A binder for this site on mitochondrial glutaredoxin-2 from an amphibian has to cover a chemically mixed surface, where helices, strands and loops place acidic, basic and nonpolar side chains close together. Burying such groups costs them their water, so the binder must supply suitable partners within the space available. The binder here is a nanobody, edited by a script in steps, each compared with the best design so far, the parent. All structures and effects on binding are computer predictions, and none is measured.

Target sequence: MWRAVPALGCRYGARRRFGRFRTWRMGGSSSSPSEQLDPAAVKLVEETISDNCVVIFSKTACPFCVMAKNVFNDINVNYTAVELDLQANGRQLQAVLHHMTGAGTVPRVFVNGRCIGGGTDTRKLHQEGKLLPMVRSCVFRSEN

Starting nanobody: EVQLVESGGGLVQAGGSLRLSCVASGIEFGYGRMAWYRQPPGNERDWVATIFYTRTSYADSVKGRFTVSRDNAKNTLYLQMNSLEPEDTATYYCWDRFDNIWGQGTLVTVSS

Here is the predicted structure of the unmutated complex.
Amino acid sequence: MWRAVPALGCRYGARRRFGRFRTWRMGGSSSSPSEQLDPAAVKLVEETISDNCVVIFSKTACPFCVMAKNVFNDINVNYTAVELDLQANGRQLQAVLHHMTGAGTVPRVFVNGRCIGGGTDTRKLHQEGKLLPMVRSCVFRSEN
Amino acid sequence: EVQLVESGGGLVQAGGSLRLSCVASGIEFGYGRMAWYRQPPGNERDWVATIFYTRTSYADSVKGRFTVSRDNAKNTLYLQMNSLEPEDTATYYCWDRFDNIWGQGTLVTVSS
């Protein structure tokens, strides 16, 4: 088991922003607008989380990814899984997720376009009765 | 407690510009979907603009004149309004789609 990253950048509810601290989180280097994110990967992440109520960025052999999927299965909620280890641009997708959410680890779970965290965060939201209401607030505006 | 607070409204002559701000507290909206709506006097609330990560979209009536942006370090959403017309007179609201939370609104009056 590899170490989990505890300080997630995307948790539902009140949270401190991470920082723009002393280290100019974008330094003078290639951190902010000059960060090299692959445009195709950006587009894919944006479209996927915009077009689907529940999206799980996952890897096929990841136990925490299975945990997240099981939570949605248990409440009869369909989800879209993107298996990063099966994508030719999986590393580029992971870089986008890291930039967007502060964490590049799997699973990265999105509901209604917002990252709610990883597998344990998803299970906690479910146990607290908060997950299903988030899913039910999904409203897809195709133009309708 | 999650709260959205708009500011920057006021009276402006046609052709003028205003920048509206919406500051969030109690939640970090990050790159999530946020929108501006407006309610003209005596009318229903109309969509104006949406921002979501790197994407923005606009109602046809404001394209080319209004720009939505965000500054996540300040937890603030902006609406830059240029070339204002009397028809832009409305109370402007910011909206957080995820939590379905609205601000209190800021009044913009465009005089001819």

Residues are numbered sequentially along each chain, not by an antibody scheme.

## Step 1: Y31N

With Y31N in CDR1, predicted affinity decreases. The parent's Y31 rests against target M100, whereas the variant has no reliable bound pose. Asparagine may be a poor substitute because it gives up a nonpolar contact while still taking up room with a polar side chain. The starting design remains the parent.

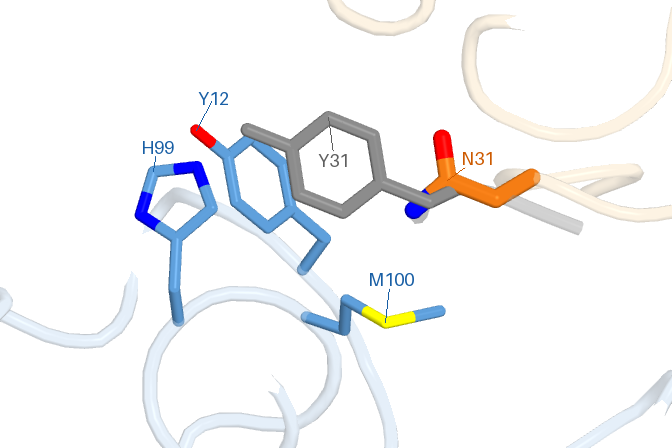
Y31N is shown with target Y12, H99 and M100, with the old side chain in gray, the new one in orange and target residues in blue. In every panel, a dashed line is a polar contact in that particular model; the description keeps to bonds found in a majority of the models.

## Step 2: T54S, R97K, F98V

T54S in CDR2, together with R97K and F98V in CDR3, increases predicted affinity. S54 preserves threonine's backbone and side-chain hydrogen bonds to target E46. K97 still touches target V139 but trades arginine's hydrogen bonds to N112 and V139 for a salt bridge with E143. F98 lies across a broad target patch including V111, N112, R114, I116 and M134, of which the smaller V98 retains only R114.

The pose shifts: binder Y53 leaves target H99, meets I49 and hydrogen-bonds to the G113 backbone, while binder F52 loses target E46. The new seating may outweigh the lost packing, but no single edit can take the credit. All three are carried forward.

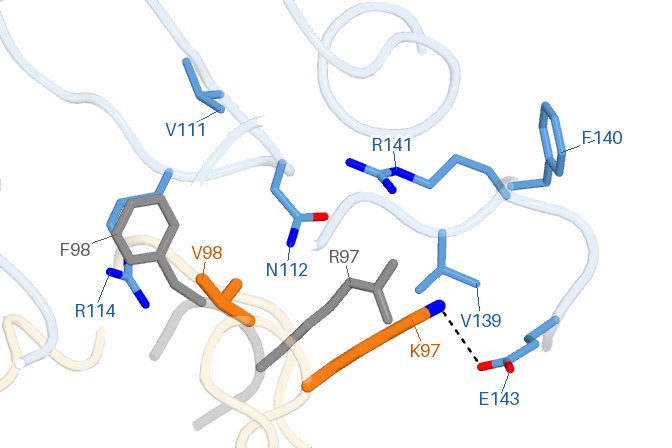
F98V and R97K are shown with target residues including N112, R114, V139 and E143.

## Step 3: G26R, R55G, D96Y

Predicted affinity decreases sharply with G26R in CDR1, R55G in CDR2 and D96Y in CDR3. In the parent, G26 has no lasting target contact, R55 lies against target E46, and D96 grazes target R114. The variant cannot be placed with confidence. Losing charges complementary to the target could contribute, although the edits are not separable. None is kept.

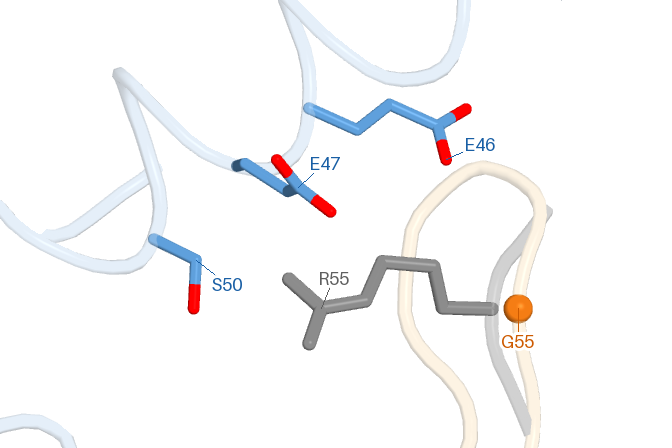
R55G is shown near target E46, E47 and S50, with the variant overlaid on the parent's pose.

## Step 4: T50Y

The CDR2 edit T50Y decreases predicted affinity and is dropped. Binder T50 has no steady contact with the target, yet tyrosine here leaves the pose uncertain. The contacts do not explain this, though a large ring might disturb neighbouring binder residues.

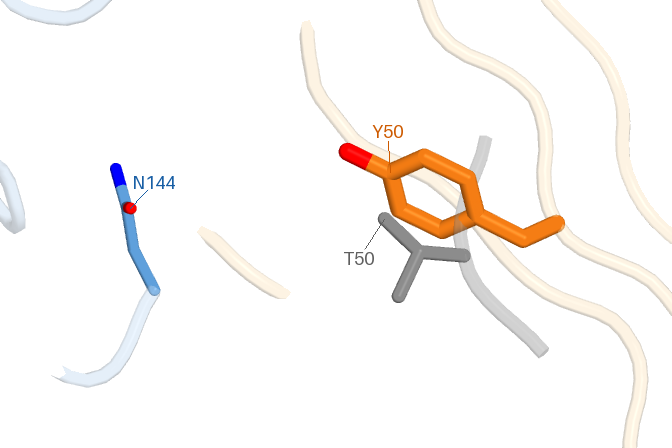
T50Y is shown with target N144.

## Step 5: G26K, S54N

Pairing G26K with S54N brings a large decrease in predicted affinity. G26 has no regular target partner, while S54 hydrogen-bonds to target E46. No dependable pose emerges for the variant. Asparagine's amide may not reproduce the short hydroxyl's geometry, but the lysine could also be responsible. The parent is unchanged.

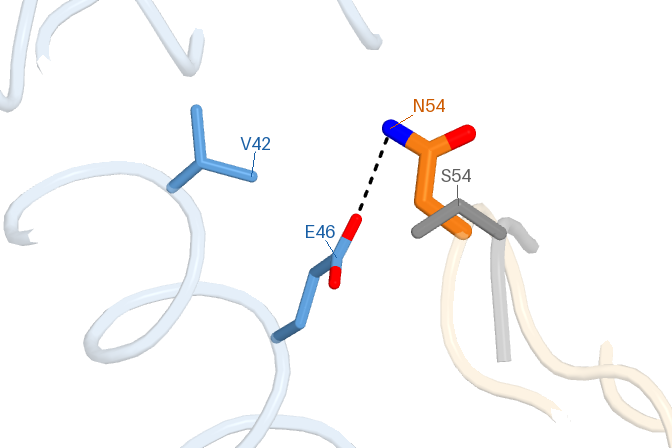
S54N is shown with target V42 and E46.

## Step 6: V98L

V98L alone decreases predicted affinity sharply. V98 sits against target R114, and with leucine the complex has no well-defined pose. Both side chains are nonpolar, so shape is the likelier cause: leucine reaches farther and branches farther from the backbone. Valine stays.

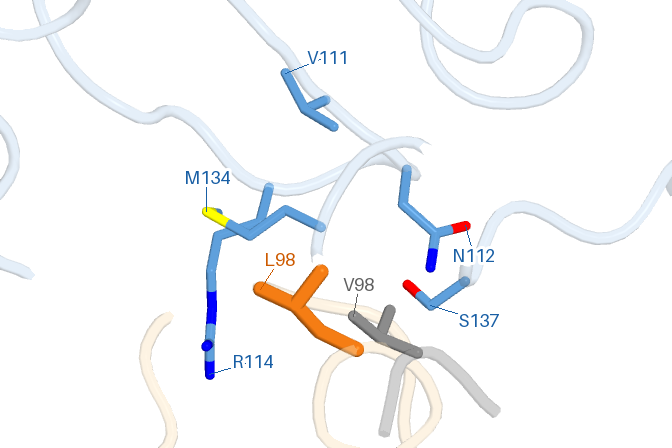
V98L is shown with target V111, N112, R114, M134 and S137.

## Step 7: F29G

Predicted affinity increases with F29G in CDR1. The phenylalanine has no steady target contact, and the glycine only brushes target C115. The pose shifts, and binder R55 gains salt bridges with target E46 and E47. Removing the ring plausibly lets CDR1 settle against the target strand, making the benefit largely indirect. This variant becomes the parent.

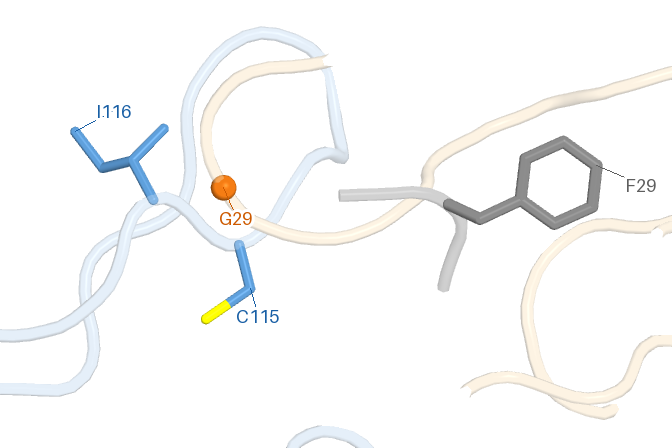
F29G is shown near target C115 and I116, with the previous binder overlaid on the new pose.

## Step 8: V98M

V98M lowers predicted affinity. In the current parent, V98 contacts target N112 and R114, and its backbone hydrogen-bonds to S137. Methionine keeps the packing and reaches target M134, but the pose shifts and the hydrogen bond disappears. Along with the leucine result, this suggests that a compact side chain seats this CDR3 better than a longer one. V98 is retained.

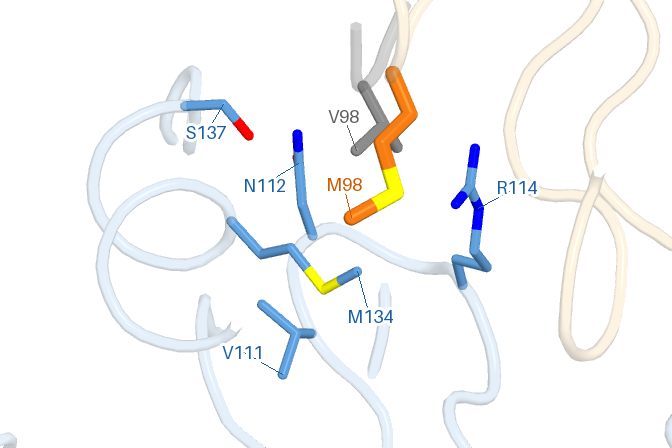
V98M is shown with target V111, N112, R114, M134 and S137.

## Step 9: G29L, G30S, S54R

The combination of G29L, G30S and S54R causes a steep decrease in predicted affinity. In the parent, G29 skims target C115, the G30 backbone hydrogen-bonds to target R114 and C115, and S54 engages target E46. The variant has no credible pose. Side chains on the glycines may obstruct the backbone's approach, and arginine may be too long to replace serine despite its complementary charge. All three are discarded.

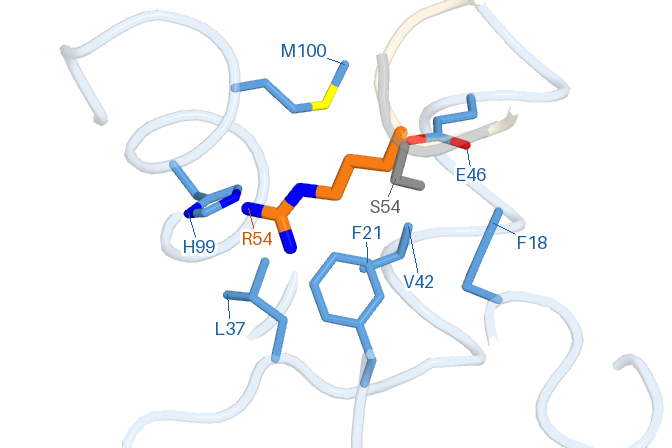
S54R is shown near target residues including V42, E46, H99 and M100, with the variant overlaid on the parent's pose.

## Step 10: G30D, R55N, D96S

With G30D, R55N and D96S, predicted affinity decreases markedly. These edits alter the glycine paired with the target strand and remove the charges that link R55 to target E46 and E47, and D96 to target R114. The resulting pose is unresolved. Any of these changes could be costly, and the parent stands.

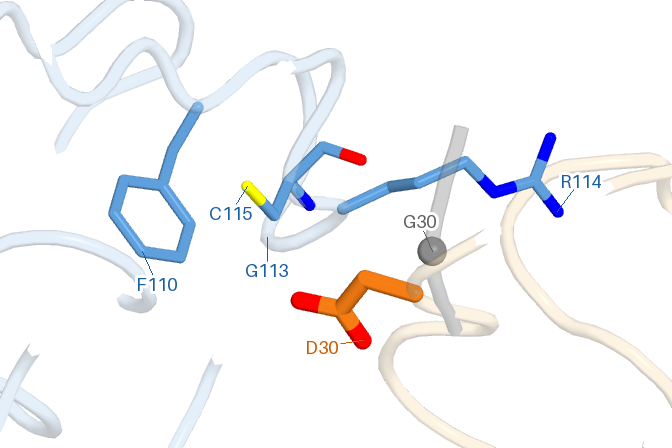
G30D is shown near target F110, G113, R114 and C115, with the variant overlaid on the parent's pose.

## Step 11: Y31G

Y31G increases predicted affinity. By this stage Y31 makes only glancing contact with target G113 and R114. After a shift in pose, the G31 backbone hydrogen-bonds to R114, while binder G30 loses its own bond to that residue. Since asparagine fares worse here on an earlier parent, the benefit may come from glycine's conformational freedom and lack of a side chain. The edit is carried forward.

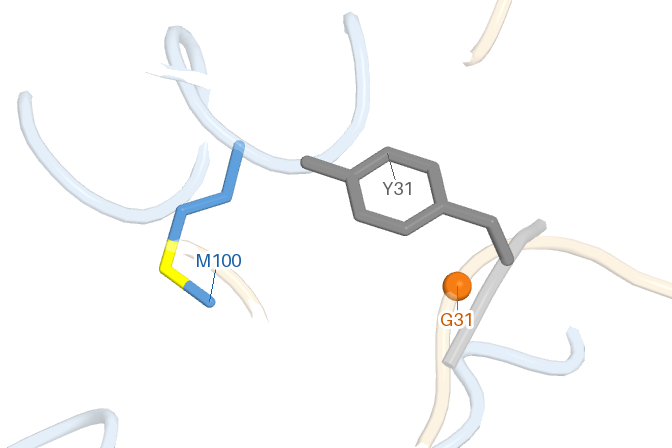
Y31G is shown with target M100.

## Step 12: Y53T, W95L

A large decrease in predicted affinity follows Y53T in CDR2 and W95L in CDR3. Y53 lies against target E46, I49 and M100 and hydrogen-bonds to the G113 backbone, a span that threonine is unlikely to cover. W95 has no steady target contact but could support the binder's fold. The variant lacks a trustworthy pose, and neither edit is kept.

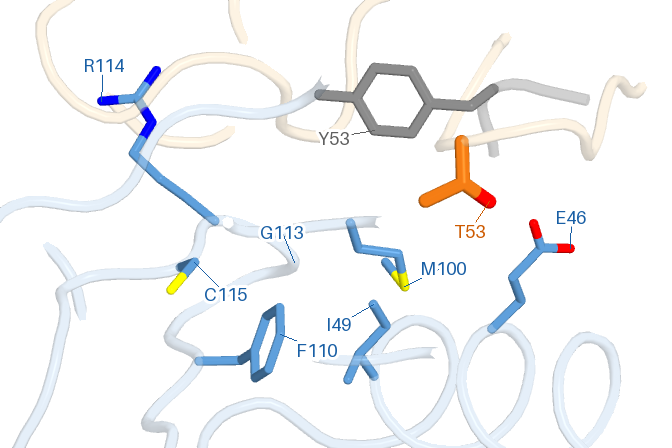
Y53T is shown with target residues including E46, I49, M100 and G113.

## Step 13: G29F, S54T, K97R

G29F, S54T and K97R restore starting residues, and predicted affinity decreases substantially. F29 loses glycine's light contacts with target R114, C115 and I116. T54 keeps the hydrogen bonds to target E46 and adds packing, while R97 exchanges lysine's bond to target N112 for one to S142 and contact with V139.

The pose shifts, and binder E28 leaves target L125, K130 and the like-charged E128. Step 7 makes the phenylalanine a likely contributor, although its share is not isolated here. The parent is retained.

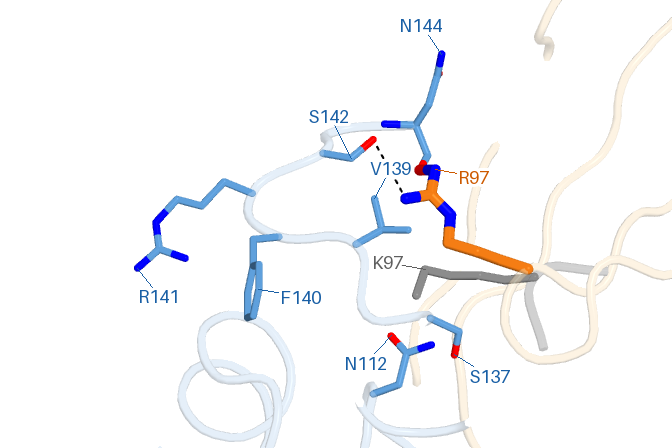
K97R is shown with target residues including N112, V139 and S142.

## Step 14: I27F, G31I, S54P

Predicted affinity decreases greatly with I27F, G31I and S54P. In the parent, I27 leans on target R114, the G31 backbone bonds to that arginine, and S54 bonds to target E46. No convincing pose is found for the variant. Proline has neither a hydroxyl nor a backbone NH to offer E46, and the added bulk may crowd CDR1. The edits are rejected together.

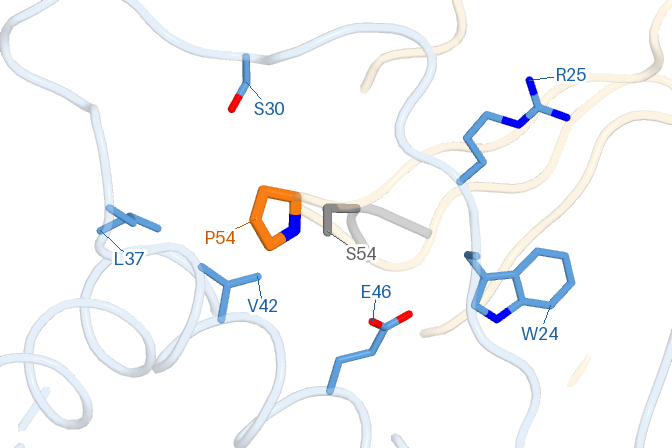
S54P is shown with target residues including L37, V42 and E46.

## Step 15: I27Q, N100V

I27Q in CDR1 and N100V in CDR3 together increase predicted affinity. Q27 maintains isoleucine's packing against target R114. Binder N100 has no persistent contact, whereas V100 meets target S137 and F140, plausibly adding nonpolar burial. The pose shifts, and binder G32 gains a backbone-to-backbone hydrogen bond with target G113. The individual contributions are unknown, and both edits are kept.

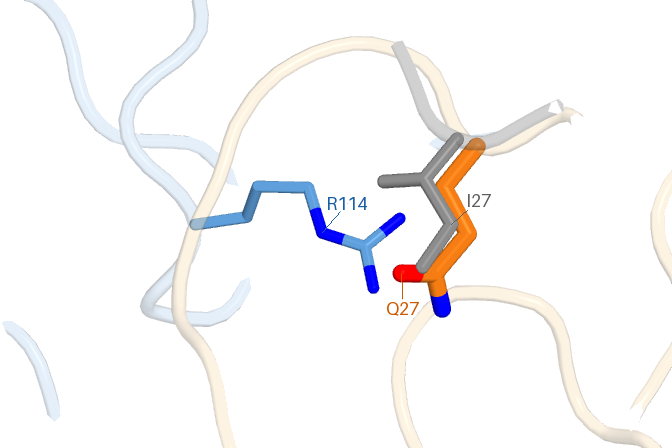
I27Q is shown with target R114.

## What the predictions favor

The step 15 design is the best overall, with a confidently modelled interface and a large increase in predicted affinity over the start. It carries I27Q, F29G, Y31G, T54S, R97K, F98V and N100V.

Final nanobody: EVQLVESGGGLVQAGGSLRLSCVASGQEGGGGRMAWYRQPPGNERDWVATIFYSRTSYADSVKGRFTVSRDNAKNTLYLQMNSLEPEDTATYYCWDKVDVIWGQGTLVTVSS

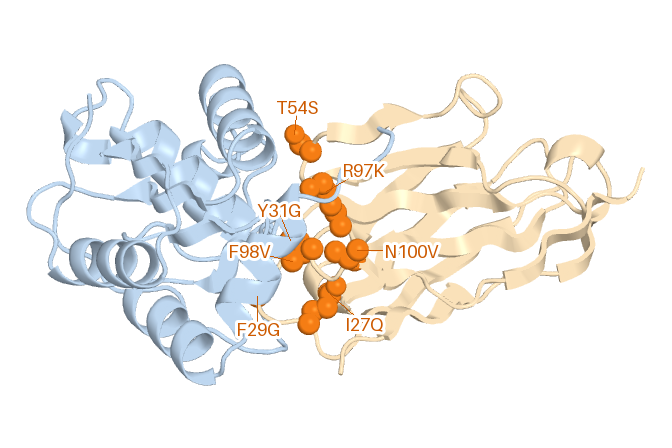
The final complex is shown with the target in pale blue, the binder in pale orange and side chains that differ from the start as orange spheres.

The predictions favor a glycine-rich CDR1 whose backbone, at G30 to G32, hydrogen-bonds along target G113 to C115. Glycine at binder positions 29 and 31 has direct support from single edits. Target R114 is a hub, with binder Q27 and V98 packed against it and the acidic D96 and D99 forming salt bridges. Nearby, binder E28 pairs with target K130.

On the helical side, the modelled interface uses aromatic F52 and Y53 against target I49, a small hydroxyl side chain at binder position 54 for target E46, and binder R33 for target S50. In CDR3, K97 hydrogen-bonds to target N112 and F140, while compact valines at binder positions 98 and 100 lie by target N112, S137 and F140.

The predictions disfavor leucine or methionine at binder position 98, asparagine at 31 and tyrosine at 50. Adding side chains to the CDR1 glycines, shrinking Y53, putting asparagine, arginine or proline at 54, and removing the charges of R55 and D96 also look unfavorable, though that evidence comes mostly from combined edits.